# Mutating a minibinder against a tick RING-type domain

The target is a RING-type domain-containing protein from Haemaphysalis longicornis.

Target sequence: MASAGTQYTVFGFDSRIDWKPTVFVDGLPRNRVCSACSMVSSAIALLPCNHLLCNKCYESRGDGECSRCPLDQDIWKPEDVAWSTFTKDNLLGRKVSGMCSALSPRENLMRCN

Starting binder: NKKNRRMMLRLVRRSMRRNRVSSKDSRIIIREMRPIIRKEVAAVPKGDLKALSKASKRVIQKSTMLHMKLWEKNN

This is the structural model for those sequences.
């Protein structure tokens, strides 16, 4: 058992791994982690205030012309948000705790469900 | 304005340190950000600290997005 990895809950990738806390041995990039809920999604929004929202937290912003950052109450428009993608293939290539050496990283990640 | 451009470049460098951007990626981001900073500073009315603060946030946002795009390409 390695205590060095970082645990994240991911979503928007695959039904077998989504919503299940998973220990990533080498962690995940900090600029992919939602500032509000700490989960990692396939789509992430970089706000004008420079906070990061996963697409679920972003969708919770409301439907108004302007939206408010849940962390610092900064006001911004959807057109000023910058989007980035974390691909499923990238995620599935990462090492997770409890890897079986006979299985690829992709297979190990899938079996942790 | 040279003073404001230097200040924004310092902010970008600090942001890259906080995000643990590699030396290679930092060099690329700085190169890409110089013209962006020049444009943002030129658009700020003289003495308008509110506009300068907003421009600084846009500069940081753009540098962060460049890092995220470089990361996507290299991984």
């Amino acid at each position: 058992m390695a205590s060095a990895g970082t645990q994240y809950t991911v979503f928007g990738f695959d039904s077998r791994i989504d919503w299940k806390p998973t220990v990533f041995v080498d962690g995940l990039p900090r600029n992919r982690v939602c500032s509000a809920c700490s989960m990692v999604s396939s789509a992430i929004a970089l706000l004008p205030c420079n906070h990061l929202l996963c697409n679920k937290c972003y969708e919770s912003r409301g439907d108004g012309e302007c939206s408010r950052c849940p962390l610092d109450q900064d006001i911004w428009k959807p057109e000023d948000v910058a989007w980035s993608t974390f691909t499923k293939d990238n995620l599935l290539g990462r090492k997770v705790s409890g890897m079986c050496s006979a299985l690829s990283p992709r297979e190990n990640l899938m079996r942790c469900n | 304005n040279k003073k404001n451009r230097r200040m924004m470049l310092r902010l970008v460098r600090r942001s890259m340190r906080r995000n643990r951007v590699s030396s290679k990626d930092s060099r690329i981001i700085i190169r890409e950000m110089r013209p962006i900073i020049r444009k943002e500073v030129a658009a700020v009315p003289k003495g308008d600290l509110k506009a300068l603060s907003k421009a600084s946030k846009r500069v940081i946002q753009k540098s962060t997005m460049l890092h995220m795009k470089l990361w996507e390409k290299n991984n």

All structures and changes in binding here come from computation, not experiment.

1. What does R13→K do in the binder's first helix? Computed binding stays about level, so the starting design is kept. Neither positive side chain has a lasting contact with the target, and a new hydrogen bond from the backbone of binder R18 to target R30 brings no clear benefit.

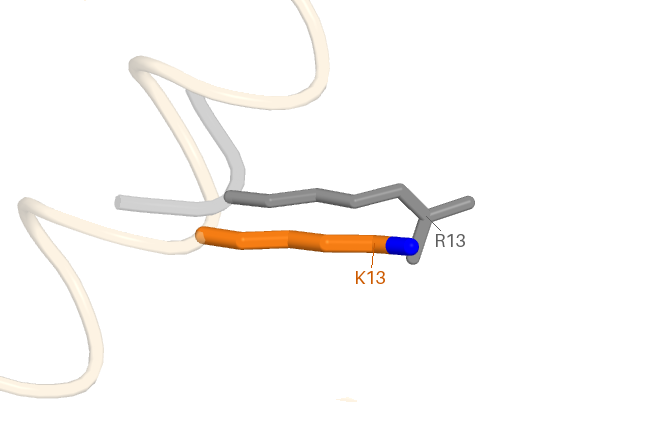
R13→K, with the old side chain gray and the new one orange; target residues, blue when shown, are too distant to draw. Only one of the repeated predictions is pictured each time, with dashes for its possible hydrogen bonds; some don't hold up in repeat predictions, and the text doesn't count them.

2. What about K46→Y in a binder loop, together with K69→E in helix 3? The pair brings a predicted gain and is carried forward. Neither position steadily touches the target, but binder E72 now rests against target F86 and hydrogen-bonds to T87. The effect may be indirect, and neither mutation can be credited alone.

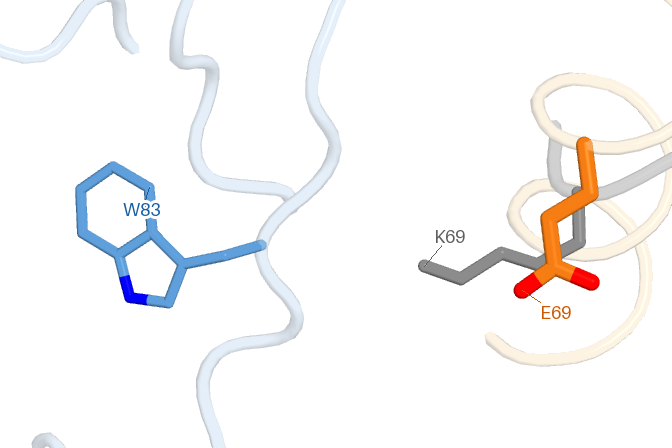
K69→E, shown with target W83.

3. Does G47→S in the same loop matter? Computed binding goes up, and the serine stays. Position 47 has no stable target contact before or after. Elsewhere, the backbone of binder R18 bonds to target R30, and binder R20 no longer sits near that like charge, while contacts with target N90 and R94 drop away. These mixed shifts offer no clear explanation.

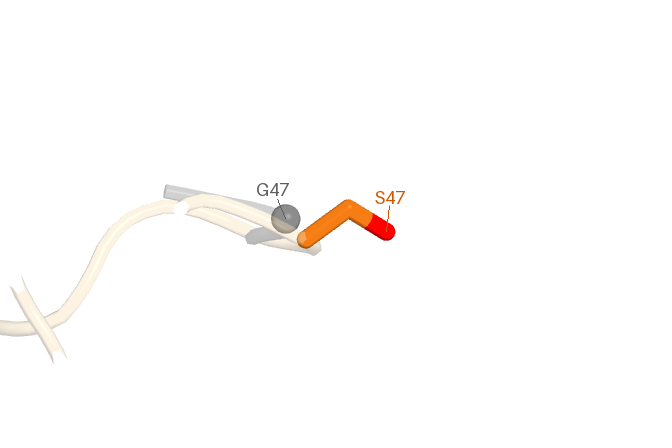
G47→S, with no target residue near enough to draw.

4. How do A43→D in helix 2 and M65→I in helix 3 fare? They give a large predicted loss. Position 43 makes no steady contact, while isoleucine at 65 keeps methionine's packing against target L46 and A82 but misses S84. A shorter, branched side chain may fit less well, or aspartate may unsettle helix 2.

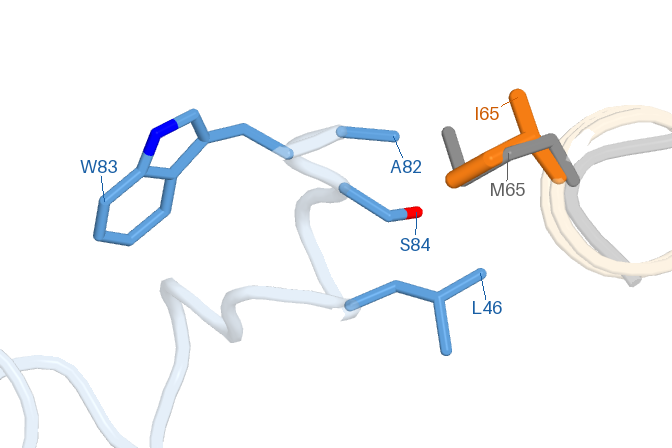
M65→I beside target L46, A82, W83 and S84.

5. What happens with N19→Y in helix 1 and K57→V in helix 3? Computed binding rises, making this the best design so far. Where asparagine only grazed target R30 and N31, tyrosine lies against them and L52, and hydrogen-bonds to the backbone of N50. Position 57 trades a salt bridge with target D74 and a bond to N50 for nonpolar packing against P48. Binder S15 and R18 also gain bonds to target N50, suggesting that the pair helps seat helix 1.

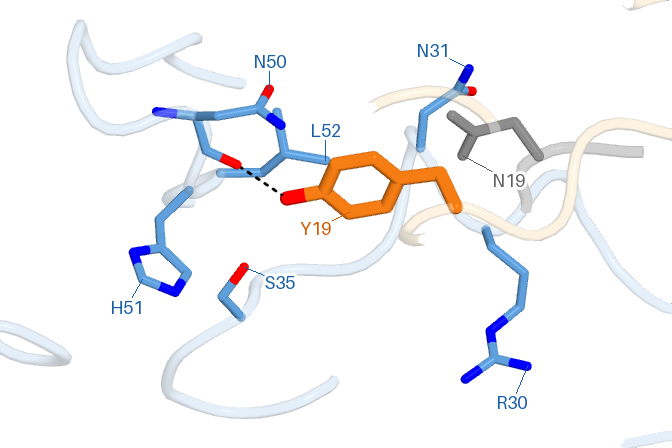
N19→Y among target R30, N31, N50 and L52.

6. What does Y19→E do to this design? The predicted loss is large. Glutamate only brushes target R30, N31 and N50, and binder S15, R18 and I60 all lose their contacts with target N50. A flexible, charged side chain apparently cannot replace the ring's broad packing surface, even with a target arginine nearby.

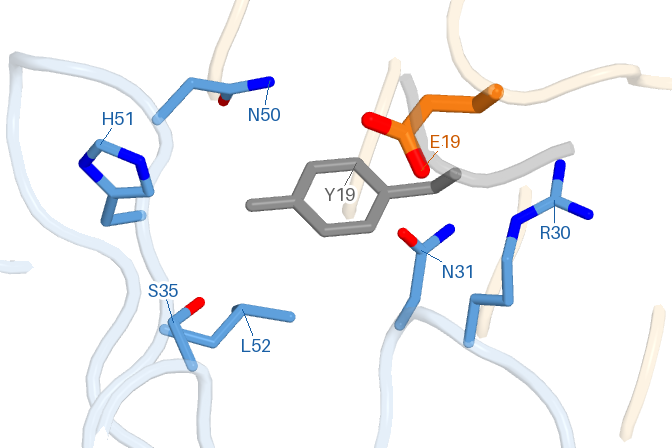
Y19→E with target R30, N31, N50 and L52.

7. How does the binder respond to R18→T in helix 1 and N75→Q at its tail? Computed binding falls sharply. The short threonine lacks arginine's hydrogen bond to the backbone of target N50 and scarcely reaches R30. Glutamine leans on target R94, but the backbone bond from position 75 is gone. Either missing bond could contribute.

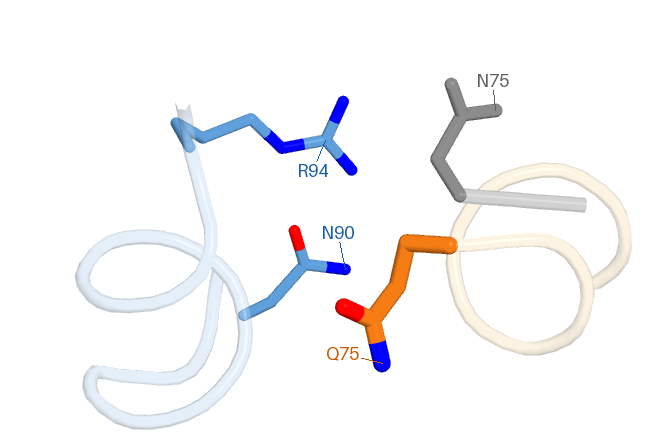
N75→Q near target N90 and R94.

8. What if S15→P in helix 1 is paired with N75→M? This variant shows a large predicted loss. Proline gives up serine's hydrogen bond to target N50, and methionine exchanges the backbone bond to target R94 for packing. Proline also tends to distort helices, a possible further cost. A new bond from binder R18 to the backbone of target C49 does not compensate.

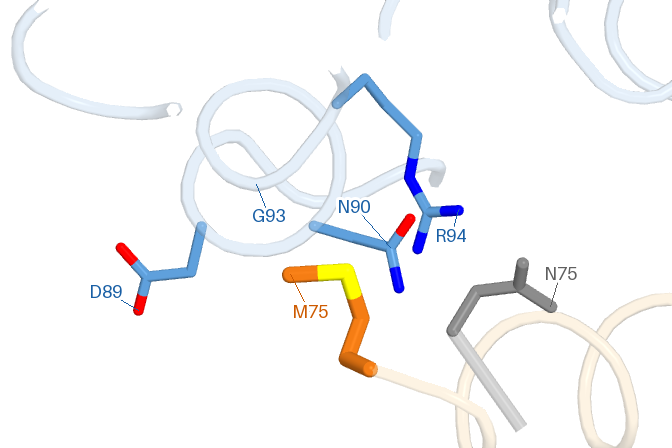
N75→M alongside target D89, N90, G93 and R94.

9. What comes of Y19→N, which restores the starting residue? Computed binding goes far down. Tyrosine lay against target R30, N31 and L52, but this variant cannot be placed reliably, so its contacts are unknown. With V57 still present, the result suggests that the best design so far depends heavily on Y19.

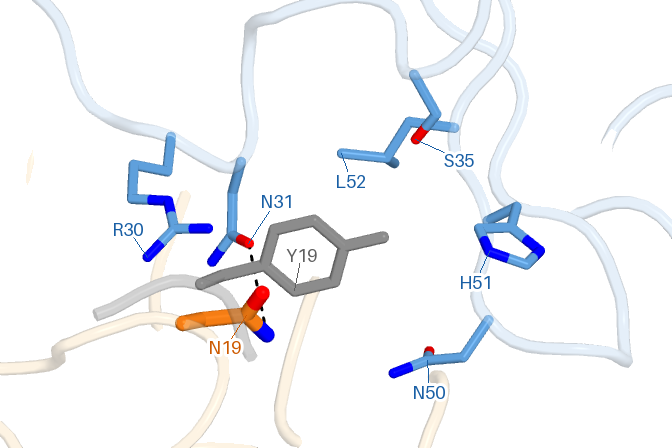
Y19→N, drawn with target R30, N31, N50 and L52.

10. What is the effect of Q61→D in helix 3? A large predicted loss follows. Glutamine hydrogen-bonded to the backbones of target L46 and D80 and nestled against L46 and A82. Aspartate holds no lasting contact, and the binder sits differently. Its shorter side chain cannot donate hydrogen bonds, which probably makes it a poor partner for this stretch of backbone.

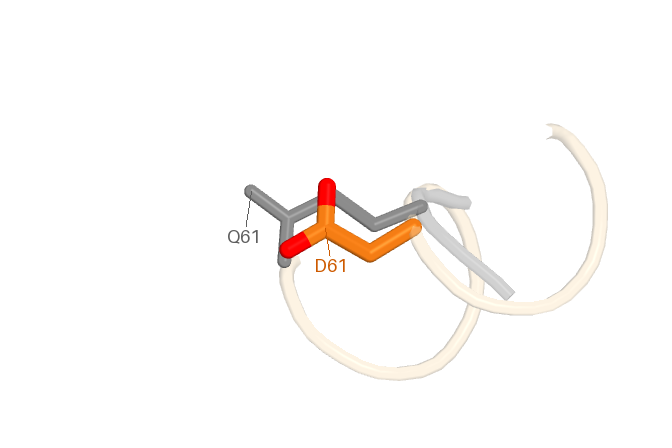
Q61→D, with the old binder overlaid on the new pose and no target residue close enough to draw.

11. And Q61→N with W71→H, both in helix 3? Computed binding drops steeply. No dependable pose emerges to show what replaces glutamine's backbone bonds or tryptophan's packing against target P29, F86 and R94. Both new side chains are smaller and may lack the reach, but their effects cannot be separated.

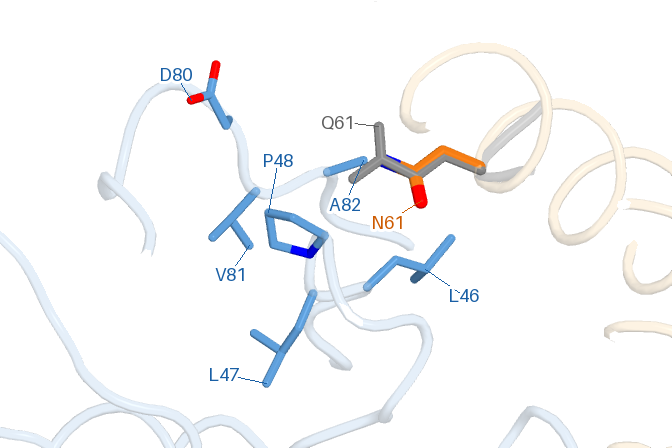
Q61→N overlaid on the earlier design's pose, with target L46, P48, D80 and A82.

12. How does Y19→W fare alongside R20→Q in the adjoining loop? The result is a large predicted loss. Tryptophan still covers target R30, N31 and L52 but lacks tyrosine's bond to the N50 backbone, and binder S15 and I60 lose touch with that residue too. Glutamine stays against target R30 without the like charge. An aromatic ring alone may be insufficient at 19, though the second mutation leaves this uncertain.

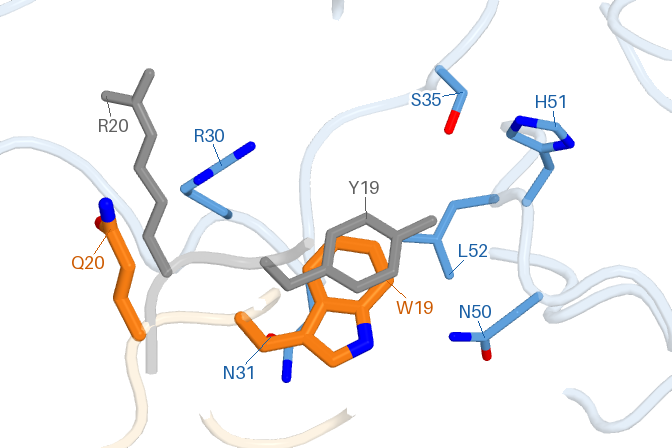
Y19→W and R20→Q with target R30, N31, N50 and L52.

13. What do Y19→R and, in helix 3, E72→F do together? They send computed binding far down. The model finds no trustworthy arrangement, so any explanation rests on chemistry. Arginine would bring positive charge toward target R30, and phenylalanine cannot form glutamate's salt bridge with target R32.

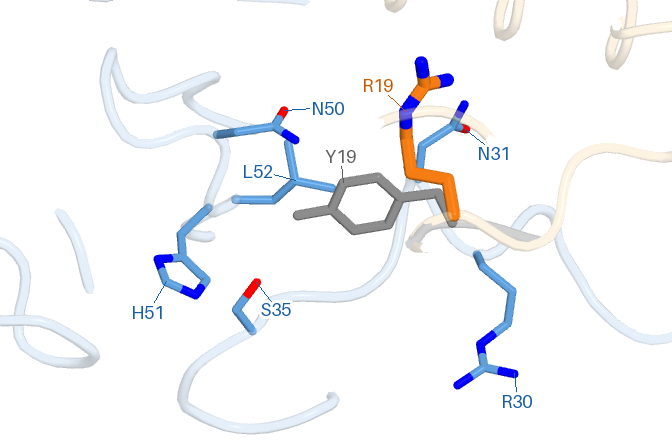
Y19→R superimposed on the earlier design's pose, with target R30, N31, N50 and L52.

14. What about S15→A combined with M65→E? Predicted binding suffers a large loss. The variant's placement is too uncertain to read contacts from. Alanine lacks the hydroxyl that bonded to target N50, and glutamate would put a charge where methionine met the nonpolar target residues L46 and A82. Either could be costly.

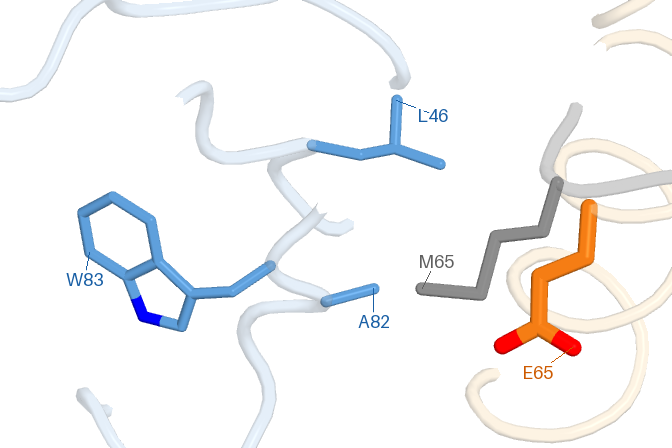
M65→E near target L46, A82 and W83.

15. Where do V57→Y and W71→E leave the design? Computed binding is much lower. Position 57 shifts from target P48 to C49, and its backbone bonds to N50. Glutamate at 71 still meets target P29 and bonds to N31, but leaves F86 and R94. Binder S15, R18 and Y19 all lose their hydrogen bonds to target N50, which may outweigh new contacts along helix 3.

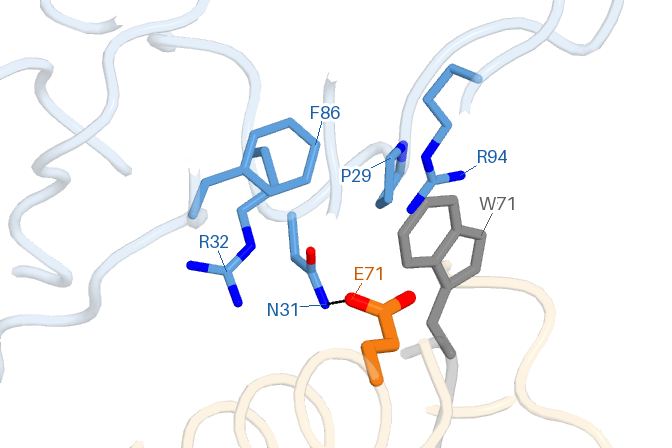
W71→E among target P29, N31, R32, F86 and R94.

16. What follows from Y19→Q plus H67→N in helix 3? There is a large predicted loss. Glutamine only skims the surface tyrosine covered, and asparagine fails to keep histidine's hydrogen bond to target N31. Binder T64 gains a bond to target N50, but binder S15, R18 and I60 let go of it, echoing Y19→E.

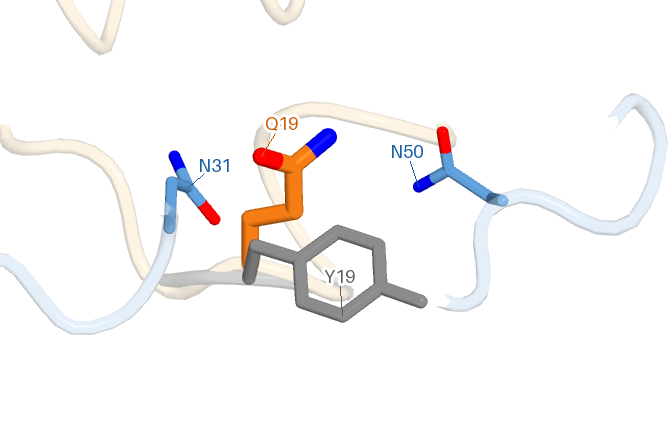
Y19→Q with target N31 and N50, the old binder overlaid on the new pose.

17. How does a purely nonpolar side chain, Y19→I, perform? Computed binding goes down a long way. Isoleucine makes only glancing contact with target R30 and N31, and binder S15, R18 and I60 again part from target N50. Hydrophobicity alone seems inadequate: tyrosine probably suits this site because it combines a flat ring with a hydroxyl.

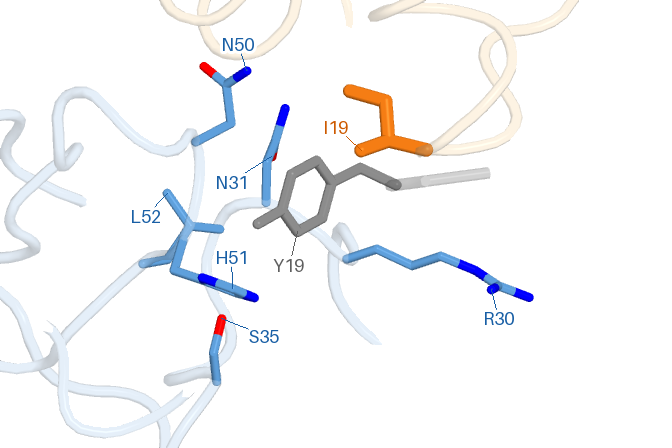
Y19→I beside target R30, N31, N50 and L52.

18. What happens when E72→Q removes a charge from helix 3? It produces a predicted loss, though not a large one. Glutamine hydrogen-bonds with target T85, T87 and N90 and rests against F86, but the salt bridge to R32 is gone. In this setting, the charge pair appears to be worth more than the added neutral contacts.

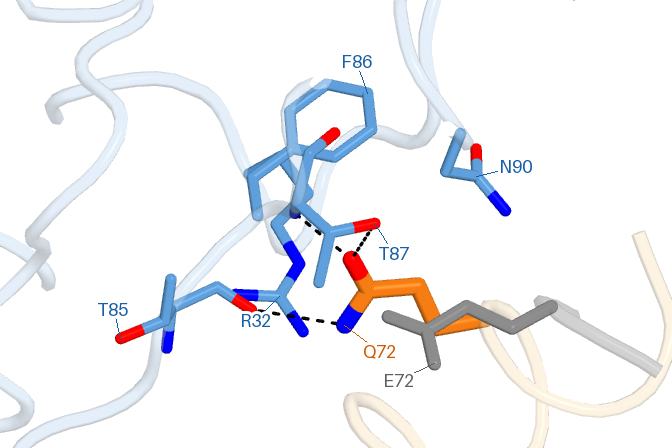
E72→Q with target R32, T85, F86, T87 and N90.

19. What do W71→D and N75→V change? Computed binding is essentially unchanged, and the pair is not adopted. Aspartate keeps contact with target P29, loses F86 and forms a salt bridge with R94. Valine replaces the backbone bond to target R94 with packing against G93 and R94. These contacts may offset both the missing ring and the salt bridge from binder E72 to target R32, which also disappears.

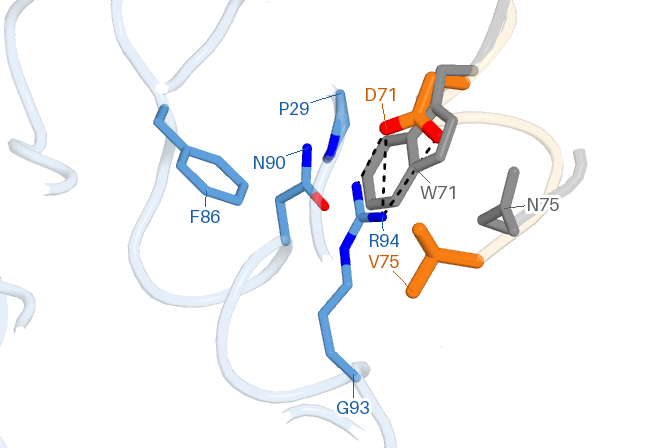
W71→D and N75→V with target P29, F86, N90, G93 and R94.

The best design overall is variant 5, which carries N19→Y, K46→Y, G47→S, K57→V and K69→E and shows a large predicted gain over the start.

Final binder: NKKNRRMMLRLVRRSMRRYRVSSKDSRIIIREMRPIIRKEVAAVPYSDLKALSKASVRVIQKSTMLHMELWEKNN

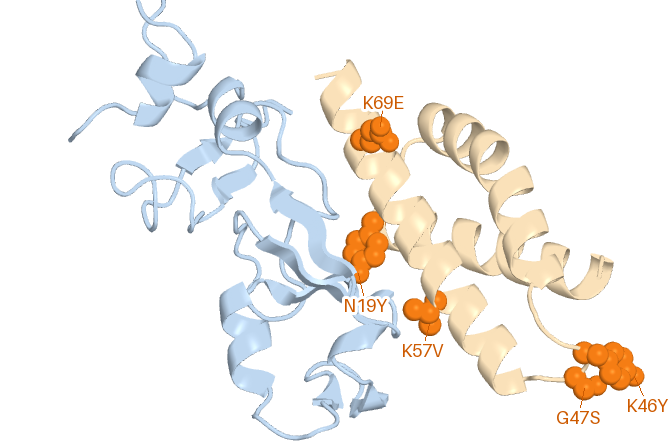
The final complex, with the target pale blue, the binder pale orange and side chains that differ from the start as orange spheres.

The predictions favor a binder that engages this target with both helix 1 and helix 3. The clearest preference is for tyrosine at binder position 19, packed against target R30, N31 and L52 and bonded to the N50 backbone, with binder S15, R18 and I60 also gathered around target N50. Every variant replacing that tyrosine has much lower computed binding. In helix 3, the predictions favor glutamine at 61, reaching the backbone of target L46 and D80, and more moderately glutamate at 72, opposite target R32.

Evidence elsewhere comes from paired mutations and is less certain. It is consistent with a small nonpolar residue at binder position 57 against target P48, methionine at 65 against target L46 and A82, and histidine at 67 bonded to target N31. Binder W71 is replaceable in at least one setting, with aspartate there and valine at 75 both engaging target R94. Binder Y46, S47 and E69 accompany predicted gains without any steady contact of their own.

The predictions argue against giving up either the ring or the hydrogen bond at binder position 19, shortening the side chain at 61, simply neutralizing 72, or disturbing the hydrogen bonds around target N50.